A leucine in a loop between helices was the most distinctive residue of this binding site, because both chains of the starting antibody Fv met on its side chain. It belonged to the target, an Hpt domain-containing protein from Clostridium, whose sequence here may represent a single domain.

Target sequence: MTNTIKYNLLNWGCDVETALNRFLNDETLYLECLKMLIDDETFEKLGESIRNNDISLAFDCSHTLKGVISNLEITPMLKIVIEILEPLRRGESQGLSNKYDLLIDSRDILKRIVYSK

Starting Fv: VH: EVQLQESGPSLVKPSQTLSLTCSVTGDEDNAFLTSWIRKFPGNKLEYMGYITLRGLVKYHPSLKSRISITRDTSKNQYYLQLNSVTTEDTATYYCASSSLPVWGAGTTVTVSS VL: DIVLTQSPATLSVTPGDSVSLSCRASQSISNNLHWYQQKSHESPRLLIKYASTLASGIPSRFSGSGSGTDFTLSINSVETEDFGMYFCQQMKDGQITFGGGTKLEIK

Folding the sequences together gives this model.
Amino acid sequence: MTNTIKYNLLNWGCDVETALNRFLNDETLYLECLKMLIDDETFEKLGESIRNNDISLAFDCSHTLKGVISNLEITPMLKIVIEILEPLRRGESQGLSNKYDLLIDSRDILKRIVYSK
Amino acid sequence: EVQLQESGPSLVKPSQTLSLTCSVTGDEDNAFLTSWIRKFPGNKLEYMGYITLRGLVKYHPSLKSRISITRDTSKNQYYLQLNSVTTEDTATYYCASSSLPVWGAGTTVTVSS
Amino acid sequence: DIVLTQSPATLSVTPGDSVSLSCRASQSISNNLHWYQQKSHESPRLLIKYASTLASGIPSRFSGSGSGTDFTLSINSVETEDFGMYFCQQMKDGQITFGGGTKLEIK
Repeated sequence: MTNTIKYNLLNWGCDVETALNRFLNDETLYLECLKMLIDDETFEKLGESIRNNDISLAFDCSHTLKGVISNLEITPMLKIVIEILEPLRRGESQGLSNKYDLLIDSRDILKRIVYSK
Repeated sequence: EVQLQESGPSLVKPSQTLSLTCSVTGDEDNAFLTSWIRKFPGNKLEYMGYITLRGLVKYHPSLKSRISITRDTSKNQYYLQLNSVTTEDTATYYCASSSLPVWGAGTTVTVSS
Repeated sequence: DIVLTQSPATLSVTPGDSVSLSCRASQSISNNLHWYQQKSHESPRLLIKYASTLASGIPSRFSGSGSGTDFTLSINSVETEDFGMYFCQQMKDGQITFGGGTKLEIK
């Protein structure tokens, strides 16, 4: 993992040191897991479930994403996915489309950081 | 809180396969990566390898030909398999969480005919 | 491979003594050095992470220092519960190795 990628993650507000410690200080493994998150089909499944008002599936998708995002310490994304997850836990689905758009924007930010030169 | 506990046979014959289970309880978010470590008679510690929640594995090069680490996420259990054991595999085996802050109690395995 | 050499192999002391345990790495590991205590019939317990950071719940009489290749674990005023094995462990770039240990025993 380049110093540029590490710096940009830190500048975005990610706790990179805690994440790397969890990954045994293996920067190659951490970077691979970031790429797997970016490509995770669960993002699209969450979008579909929100559009279809399928609260049960939307909860499962957001809970899955929260776990992966939390382990990678992508703090800006974690805040957004929690704001999606907690209403769904209460059976509420209003206003989630806007929060989902913010989540997708955050994935685009992560993608630009991870694939930057 | 994460707690880990190893289980399996205490005696295995040479040339057989050693199979151990690590059962993890507590906060699921803390069990992203599970490691196996063993301590030989004489207090030498050896890191054996890990498995991630996503199924990625890495093994110590000296064990690569005969070790397998797998998992069952539905049971929150992780498995160590070591093939073709010899008396030199006699050790106390531990599973541990991610950065090794939390270790199981350990299980002692003797390899003897 | 990164080799960790601990010295001395055995250290005999009286409760109340202050002691230092050495760990030397075969190449620079920056601050990626951690210290564990293991008492008889117990699992290892993390004492110090990243050379000098005290782990949660560890008494302040324990401290760590060093960077690069030379690292020290210090115990100020050894207590009876401190006797046992001490291991250093490095975690640089996904490689994990342990030192051979130092036995701290009652004189």

Residues are numbered sequentially along each chain, without an antibody numbering scheme. All structures and binding changes described here were predicted by computation, and none was observed experimentally.

That leucine, target Leu24, touched heavy-chain Leu33 and Tyr50 and light-chain Met91 and Ile96. The light chain also hydrogen-bonded to target Asn21 and Asn25, while CDR-H2 lay across a helical surface bearing target Leu29, Glu32 and Met36. Each mutant was made from, and compared with, the best design so far, called the parent.

## Mutant 1: heavy-chain position 99

Heavy-chain p.Ser99Gly, in CDR-H3, ranked better than the starting design. The serine had touched and hydrogen-bonded to target Asn21, whereas the glycine only grazed target Asn21, Arg22 and Leu24. The contacts alone did not explain the gain, although removing a side chain may have eased a tight fit or freed the backbone. This mutant became the parent.

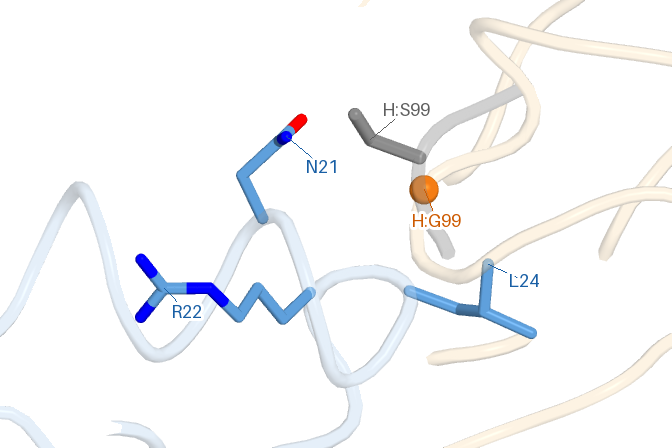
Heavy-chain p.Ser99Gly is shown beside target Asn21, Arg22 and Leu24, with the old side chain gray, the new one orange and target residues blue, as in all the close-ups. Each close-up shows one of several predicted models, with close polar atoms joined by dashes; only those that persist from model to model count as bonds in the text.

## Mutant 2: heavy-chain position 35

Heavy-chain p.Ser35Phe, in CDR-H1, was computed to be highly unfavorable. The serine had only brushed target Leu24, and with phenylalanine the complex could not be modelled reliably. A large ring probably had no room beside the leucine, or disturbed the antibody's own packing. Serine stayed.

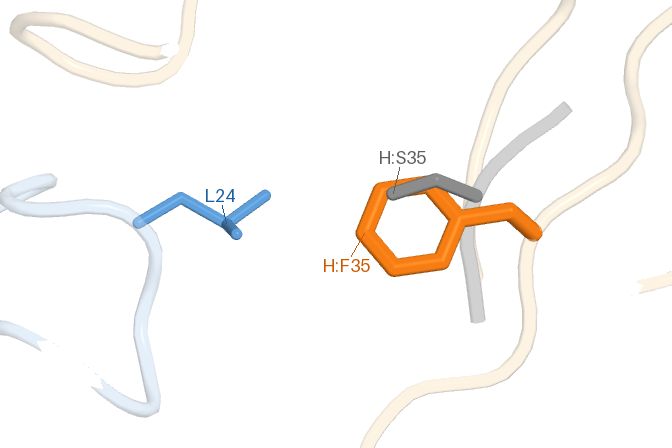
Heavy-chain p.Ser35Phe is shown with target Leu24.

## Mutant 3: heavy-chain position 99

With heavy-chain p.Gly99Phe, the Fv was expected to be a much weaker binder. Glycine had lain close against the target around Asn21, Arg22 and Leu24, but the phenylalanine mutant gave no trustworthy binding arrangement. The order of preference, glycine over serine over phenylalanine, suggested that space was scarce here, and glycine was retained.

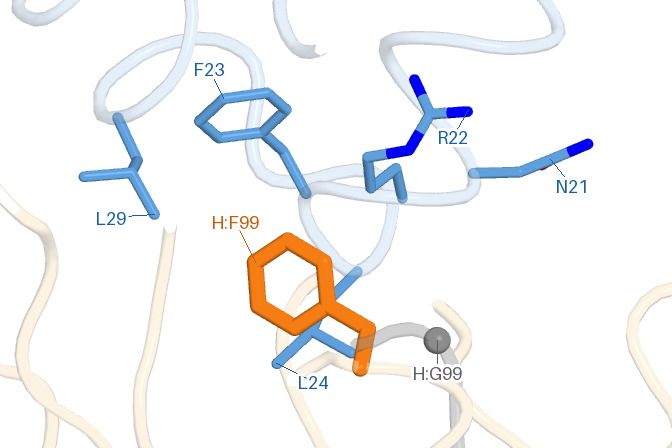
Heavy-chain p.Gly99Phe appears with target Asn21, Arg22, Phe23, Leu24 and Leu29.

## Mutant 4: heavy-chain position 30

The predicted effect of heavy-chain p.Asn30Ser, in CDR-H1, was positive. Neither residue touched the target consistently, so direct contacts offered no explanation, though an influence on loop shape was possible. The substitution was carried forward. In the resulting parent, heavy-chain Gly99 made a backbone-to-backbone hydrogen bond with target Arg22.

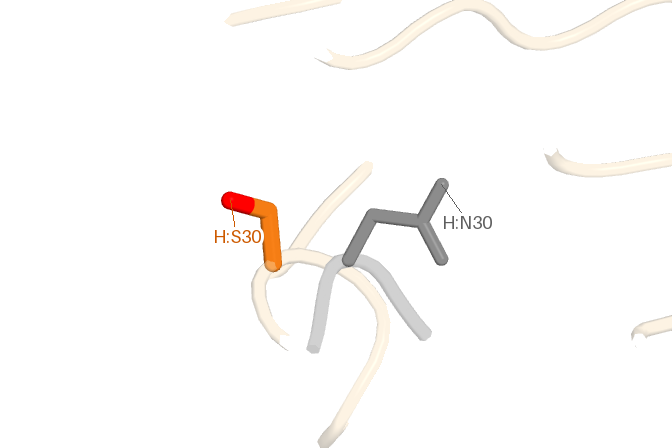
Heavy-chain p.Asn30Ser is shown with no target residue near enough to be drawn.

## Mutant 5: light-chain position 91

Light-chain p.Met91Asp, in CDR-L3, ranked far worse than the parent. Methionine had rested against target Asn21 and Leu24, with a backbone hydrogen bond to target Asn25. Aspartate touched and hydrogen-bonded to Asn25 but left the other two residues.

Heavy-chain Leu100 gained contact with target Leu24, but heavy-chain Ser98 and Gly99 lost their hold on target Arg22, and light-chain Asn32 lost its hydrogen bond to target Asn25. A short, charged side chain was probably a poor replacement for a flexible, nonpolar one beside the leucine. Methionine was kept.

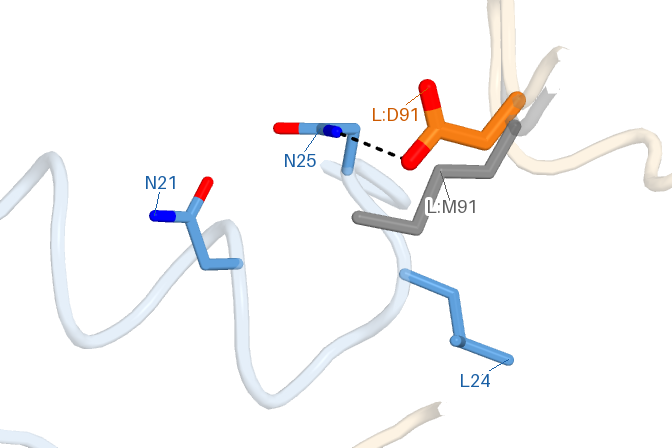
Light-chain p.Met91Asp is drawn with target Asn21, Leu24 and Asn25.

## Mutant 6: heavy-chain position 56

Heavy-chain p.Leu56Phe, in CDR-H2, gave a poorer predicted binder. Leucine had packed against target Leu29, Glu32 and Met36. Phenylalanine kept Leu29 and Met36 but lost Glu32, and the hydrogen bond between heavy-chain Gly99 and target Arg22 also disappeared. Both side chains are hydrophobic, so the flat, larger ring may simply have fitted this helix less well. The parent was unchanged.

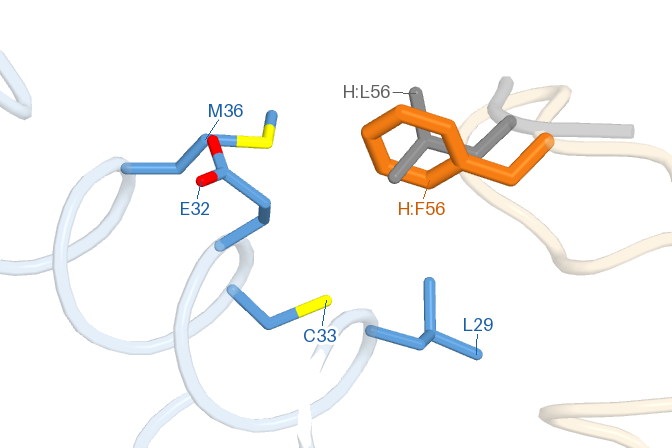
Heavy-chain p.Leu56Phe is shown against target Leu29, Glu32, Cys33 and Met36.

## Mutant 7: light-chain position 32

Light-chain p.Asn32Tyr, in CDR-L1, was computed to be unfavorable. The asparagine had hydrogen-bonded to target Asn25, whereas tyrosine merely leaned on it. Heavy-chain Leu33 also lost target Phe23, light-chain Met91 lost target Asn21, and heavy-chain Gly99 lost its bond to target Arg22. The bulkier residue seemed to have sacrificed a well-matched amide pairing and shifted the fit more widely, and it was not adopted.

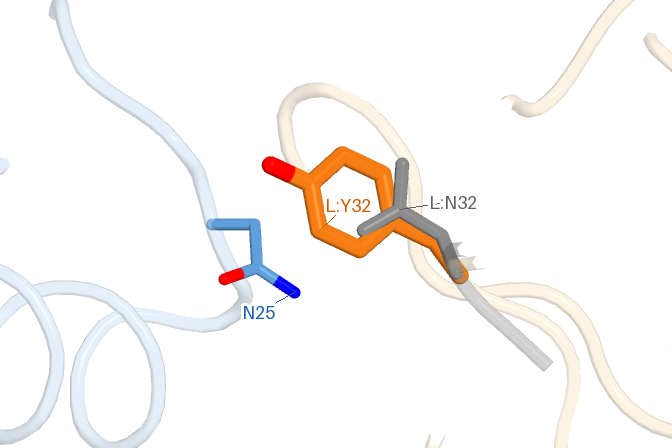
Light-chain p.Asn32Tyr is shown next to target Asn25.

## Mutant 8: heavy-chain position 33 and light-chain position 32

The combination of heavy-chain p.Leu33Phe + light-chain p.Asn32Glu ranked far worse. In the parent, the CDR-H1 leucine had packed against target Phe23 and Leu24, and the asparagine had bonded to target Asn25. No dependable model of the mutant complex emerged. Added bulk and added charge were both plausible causes, but this mutant could not separate them. Neither substitution was kept.

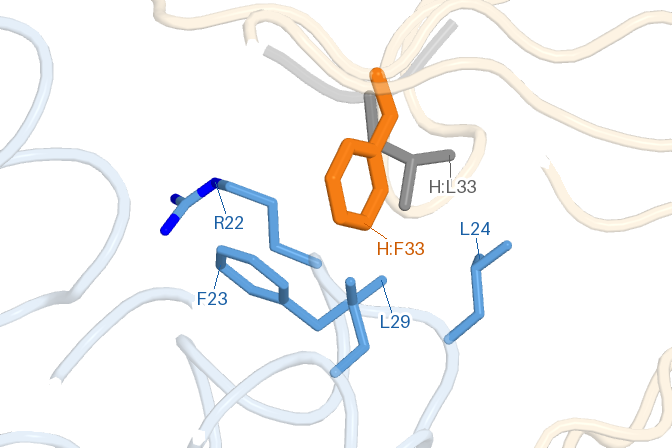
Heavy-chain p.Leu33Phe is shown with target Arg22, Phe23, Leu24 and Leu29.

## Mutant 9: heavy-chain position 33

Heavy-chain p.Leu33Phe alone had a strongly negative predicted effect. Where leucine had fitted against target Phe23 and Leu24, phenylalanine again left the binding arrangement uncertain, probably because the ring exceeded the space available. This substitution was therefore sufficient for a loss like that of the preceding mutant, and the effect of light-chain p.Asn32Glu remained unknown. Leucine stayed in place.

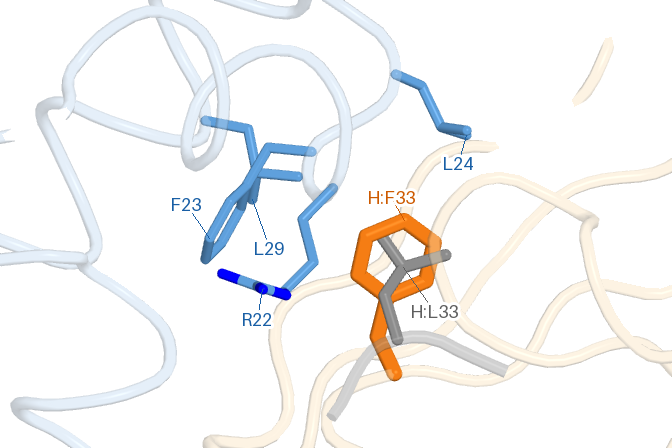
Heavy-chain p.Leu33Phe is drawn among target Arg22, Phe23, Leu24 and Leu29.

## Mutant 10: heavy-chain positions 54 and 56

With heavy-chain p.Arg54Tyr + p.Leu56Ile, both in CDR-H2, the Fv was expected to be a much stronger binder. Arginine had touched target Met36 and formed a salt bridge with target Asp40. Tyrosine hydrogen-bonded to Asp40 and spread across target Cys33, Met36, Leu37 and Val68. Isoleucine preserved the leucine's contacts with target Leu29, Glu32 and Met36, while the salt bridge from heavy-chain Lys58 to target Asp26 was lost.

Tyrosine can cover a nonpolar patch with its ring while offering a hydroxyl to an acid at the edge, which was a plausible source of the gain. Neither substitution was tested alone, however, so the credit belonged to the pair. Both entered the parent.

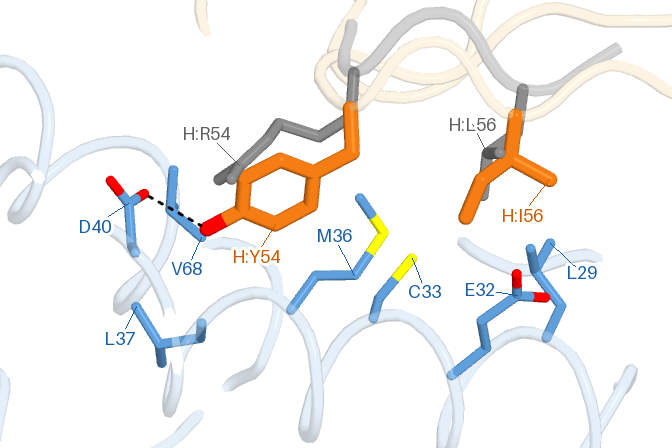
Heavy-chain p.Arg54Tyr + p.Leu56Ile is shown with target Leu29, Glu32, Cys33, Met36, Leu37, Asp40 and Val68.

## Mutant 11: heavy-chain position 29

Heavy-chain p.Asp29Ser, in CDR-H1, was computed to be about neutral. Serine gave up the aspartate's salt bridge with target Lys66 but kept the backbone hydrogen bond to target Asn71. Heavy-chain Tyr54 meanwhile gained packing against target Asp40 and lost it against target Cys33. The salt bridge apparently added little, as is common where water competes for charged groups. The parent kept its aspartate.

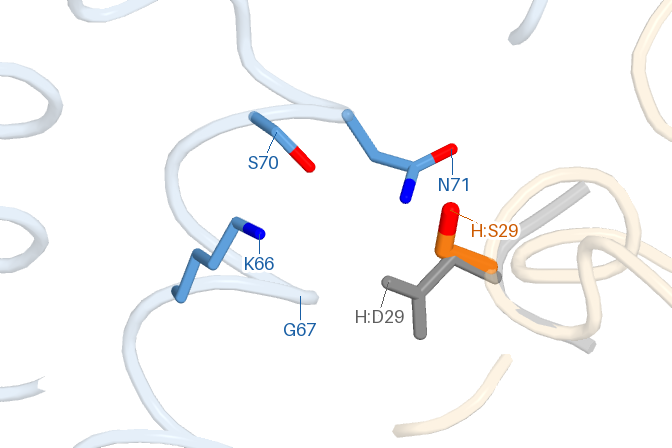
Heavy-chain p.Asp29Ser appears beside target Lys66, Gly67, Ser70 and Asn71.

## Mutant 12: light-chain position 91

Light-chain p.Met91Asp, made in the current parent, ranked worse. This time aspartate kept the methionine's contact with target Leu24, besides touching and hydrogen-bonding to target Asn25. Light-chain Tyr50 gained packing on that asparagine, and heavy-chain Lys58 regained its salt bridge to target Asp26.

Against this, light-chain Asn32 and Gly94 lost their hydrogen bonds to target Asn25 and Leu24, respectively, and heavy-chain Tyr54 lost target Cys33. The penalty was milder than before, but in both backgrounds aspartate seemed to upset the bonding around the target loop. Methionine again remained.

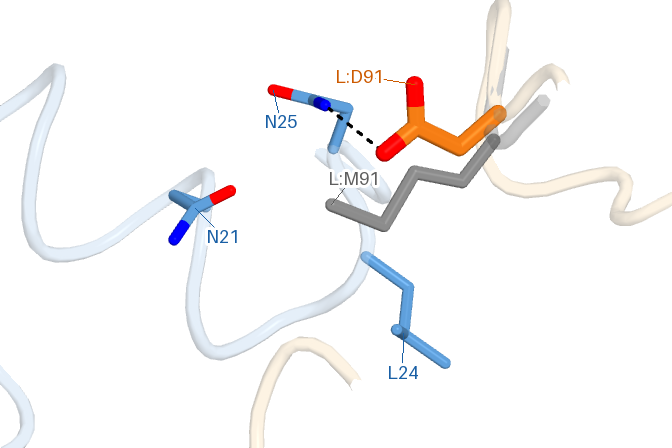
Light-chain p.Met91Asp is shown alongside target Asn21, Leu24 and Asn25.

## Mutant 13: light-chain position 96

Light-chain p.Ile96Val, in CDR-L3, left predicted binding essentially unchanged. Valine, shorter by one carbon, still packed against target Leu24. Light-chain Asp93 gained a backbone hydrogen bond with target Asn25, while light-chain Tyr50 lost its bond to the same residue. Either branched side chain appeared adequate, and isoleucine was retained.

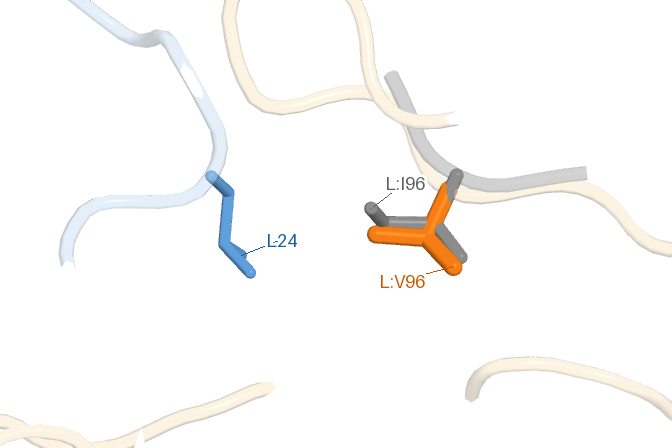
Light-chain p.Ile96Val is drawn with target Leu24.

## Mutant 14: heavy-chain position 53

Heavy-chain p.Leu53Tyr, in CDR-H2, produced a better predicted binder. Leucine had scarcely reached target Val68, whereas tyrosine packed against it, although neighboring heavy-chain Tyr54 lost contact with target Cys33. The longer side chain probably covered nonpolar surface that leucine had left open. This mutant became the parent.

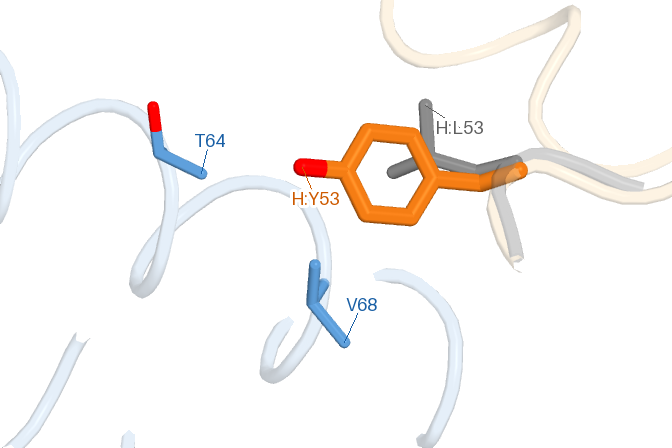
Heavy-chain p.Leu53Tyr is shown near target Thr64 and Val68.

## Mutant 15: heavy-chain position 33

The predicted effect of heavy-chain p.Leu33Gly was strongly negative. The leucine's packing against target Phe23 and Leu24 vanished, and glycine made no lasting contact. Heavy-chain Thr52 gained target Cys33, but heavy-chain Phe32 lost target Phe23, and the backbone hydrogen bonds from heavy-chain Asp29 and Gly99 to target Asn71 and Arg22, respectively, broke. With both glycine and phenylalanine faring badly, the position seemed to require a space filled without crowding. Leucine was kept.

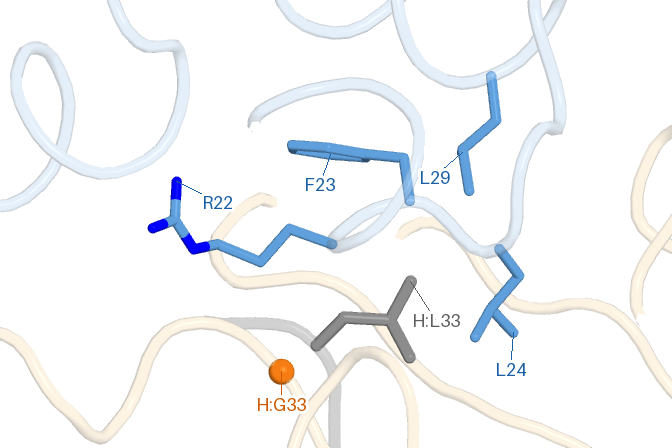
Heavy-chain p.Leu33Gly is shown with target Arg22, Phe23, Leu24 and Leu29.

## The resulting design

Mutant 14 was the best design overall and ranked far better than the start, with a confidently modelled interface. It carried heavy-chain p.Asn30Ser + p.Leu53Tyr + p.Arg54Tyr + p.Leu56Ile + p.Ser99Gly and an unchanged light chain.

Final Fv: VH: EVQLQESGPSLVKPSQTLSLTCSVTGDEDSAFLTSWIRKFPGNKLEYMGYITYYGIVKYHPSLKSRISITRDTSKNQYYLQLNSVTTEDTATYYCASSGLPVWGAGTTVTVSS VL: DIVLTQSPATLSVTPGDSVSLSCRASQSISNNLHWYQQKSHESPRLLIKYASTLASGIPSRFSGSGSGTDFTLSINSVETEDFGMYFCQQMKDGQITFGGGTKLEIK

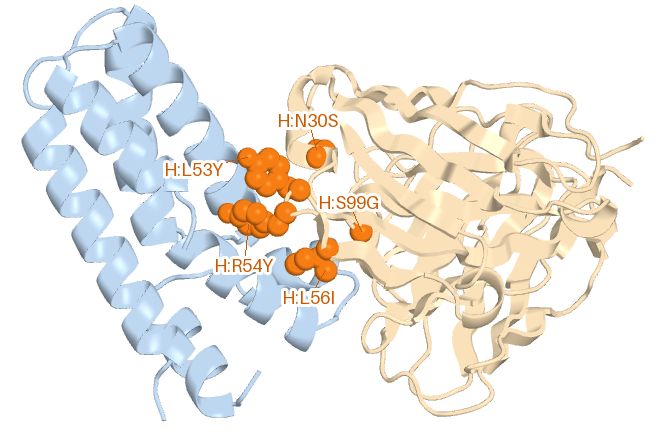
The whole final complex is shown with the target pale blue, the binder pale orange and the side chains that differ from the start as orange spheres.

The predictions favored a closely fitted, nonpolar surround for target Phe23 and Leu24: leucine at heavy-chain 33, methionine at light-chain 91, and isoleucine or valine at light-chain 96. Heavy-chain Phe32 and Tyr50 and light-chain Tyr50 also contacted the site but were never varied. Beside the target loop, the preferred residues were glycine at heavy-chain 99, close to target Arg22, and asparagine at light-chain 32, bonding to target Asn25. Serine was preferred to asparagine at heavy-chain 30 for no evident structural reason.

On the helical surface, the predictions favored tyrosine at heavy-chain 53 against target Val68, and the pairing of heavy-chain Tyr54, reaching target Met36, Asp40 and Val68, with heavy-chain Ile56 against target Leu29 and Glu32. Salt bridges to target Asp26, Asp40 and Lys66 appeared dispensable. The substitutions computed to be worth avoiding were phenylalanine at heavy-chain 33, 35, 56 or 99, glycine at heavy-chain 33, tyrosine at light-chain 32 and aspartate at light-chain 91.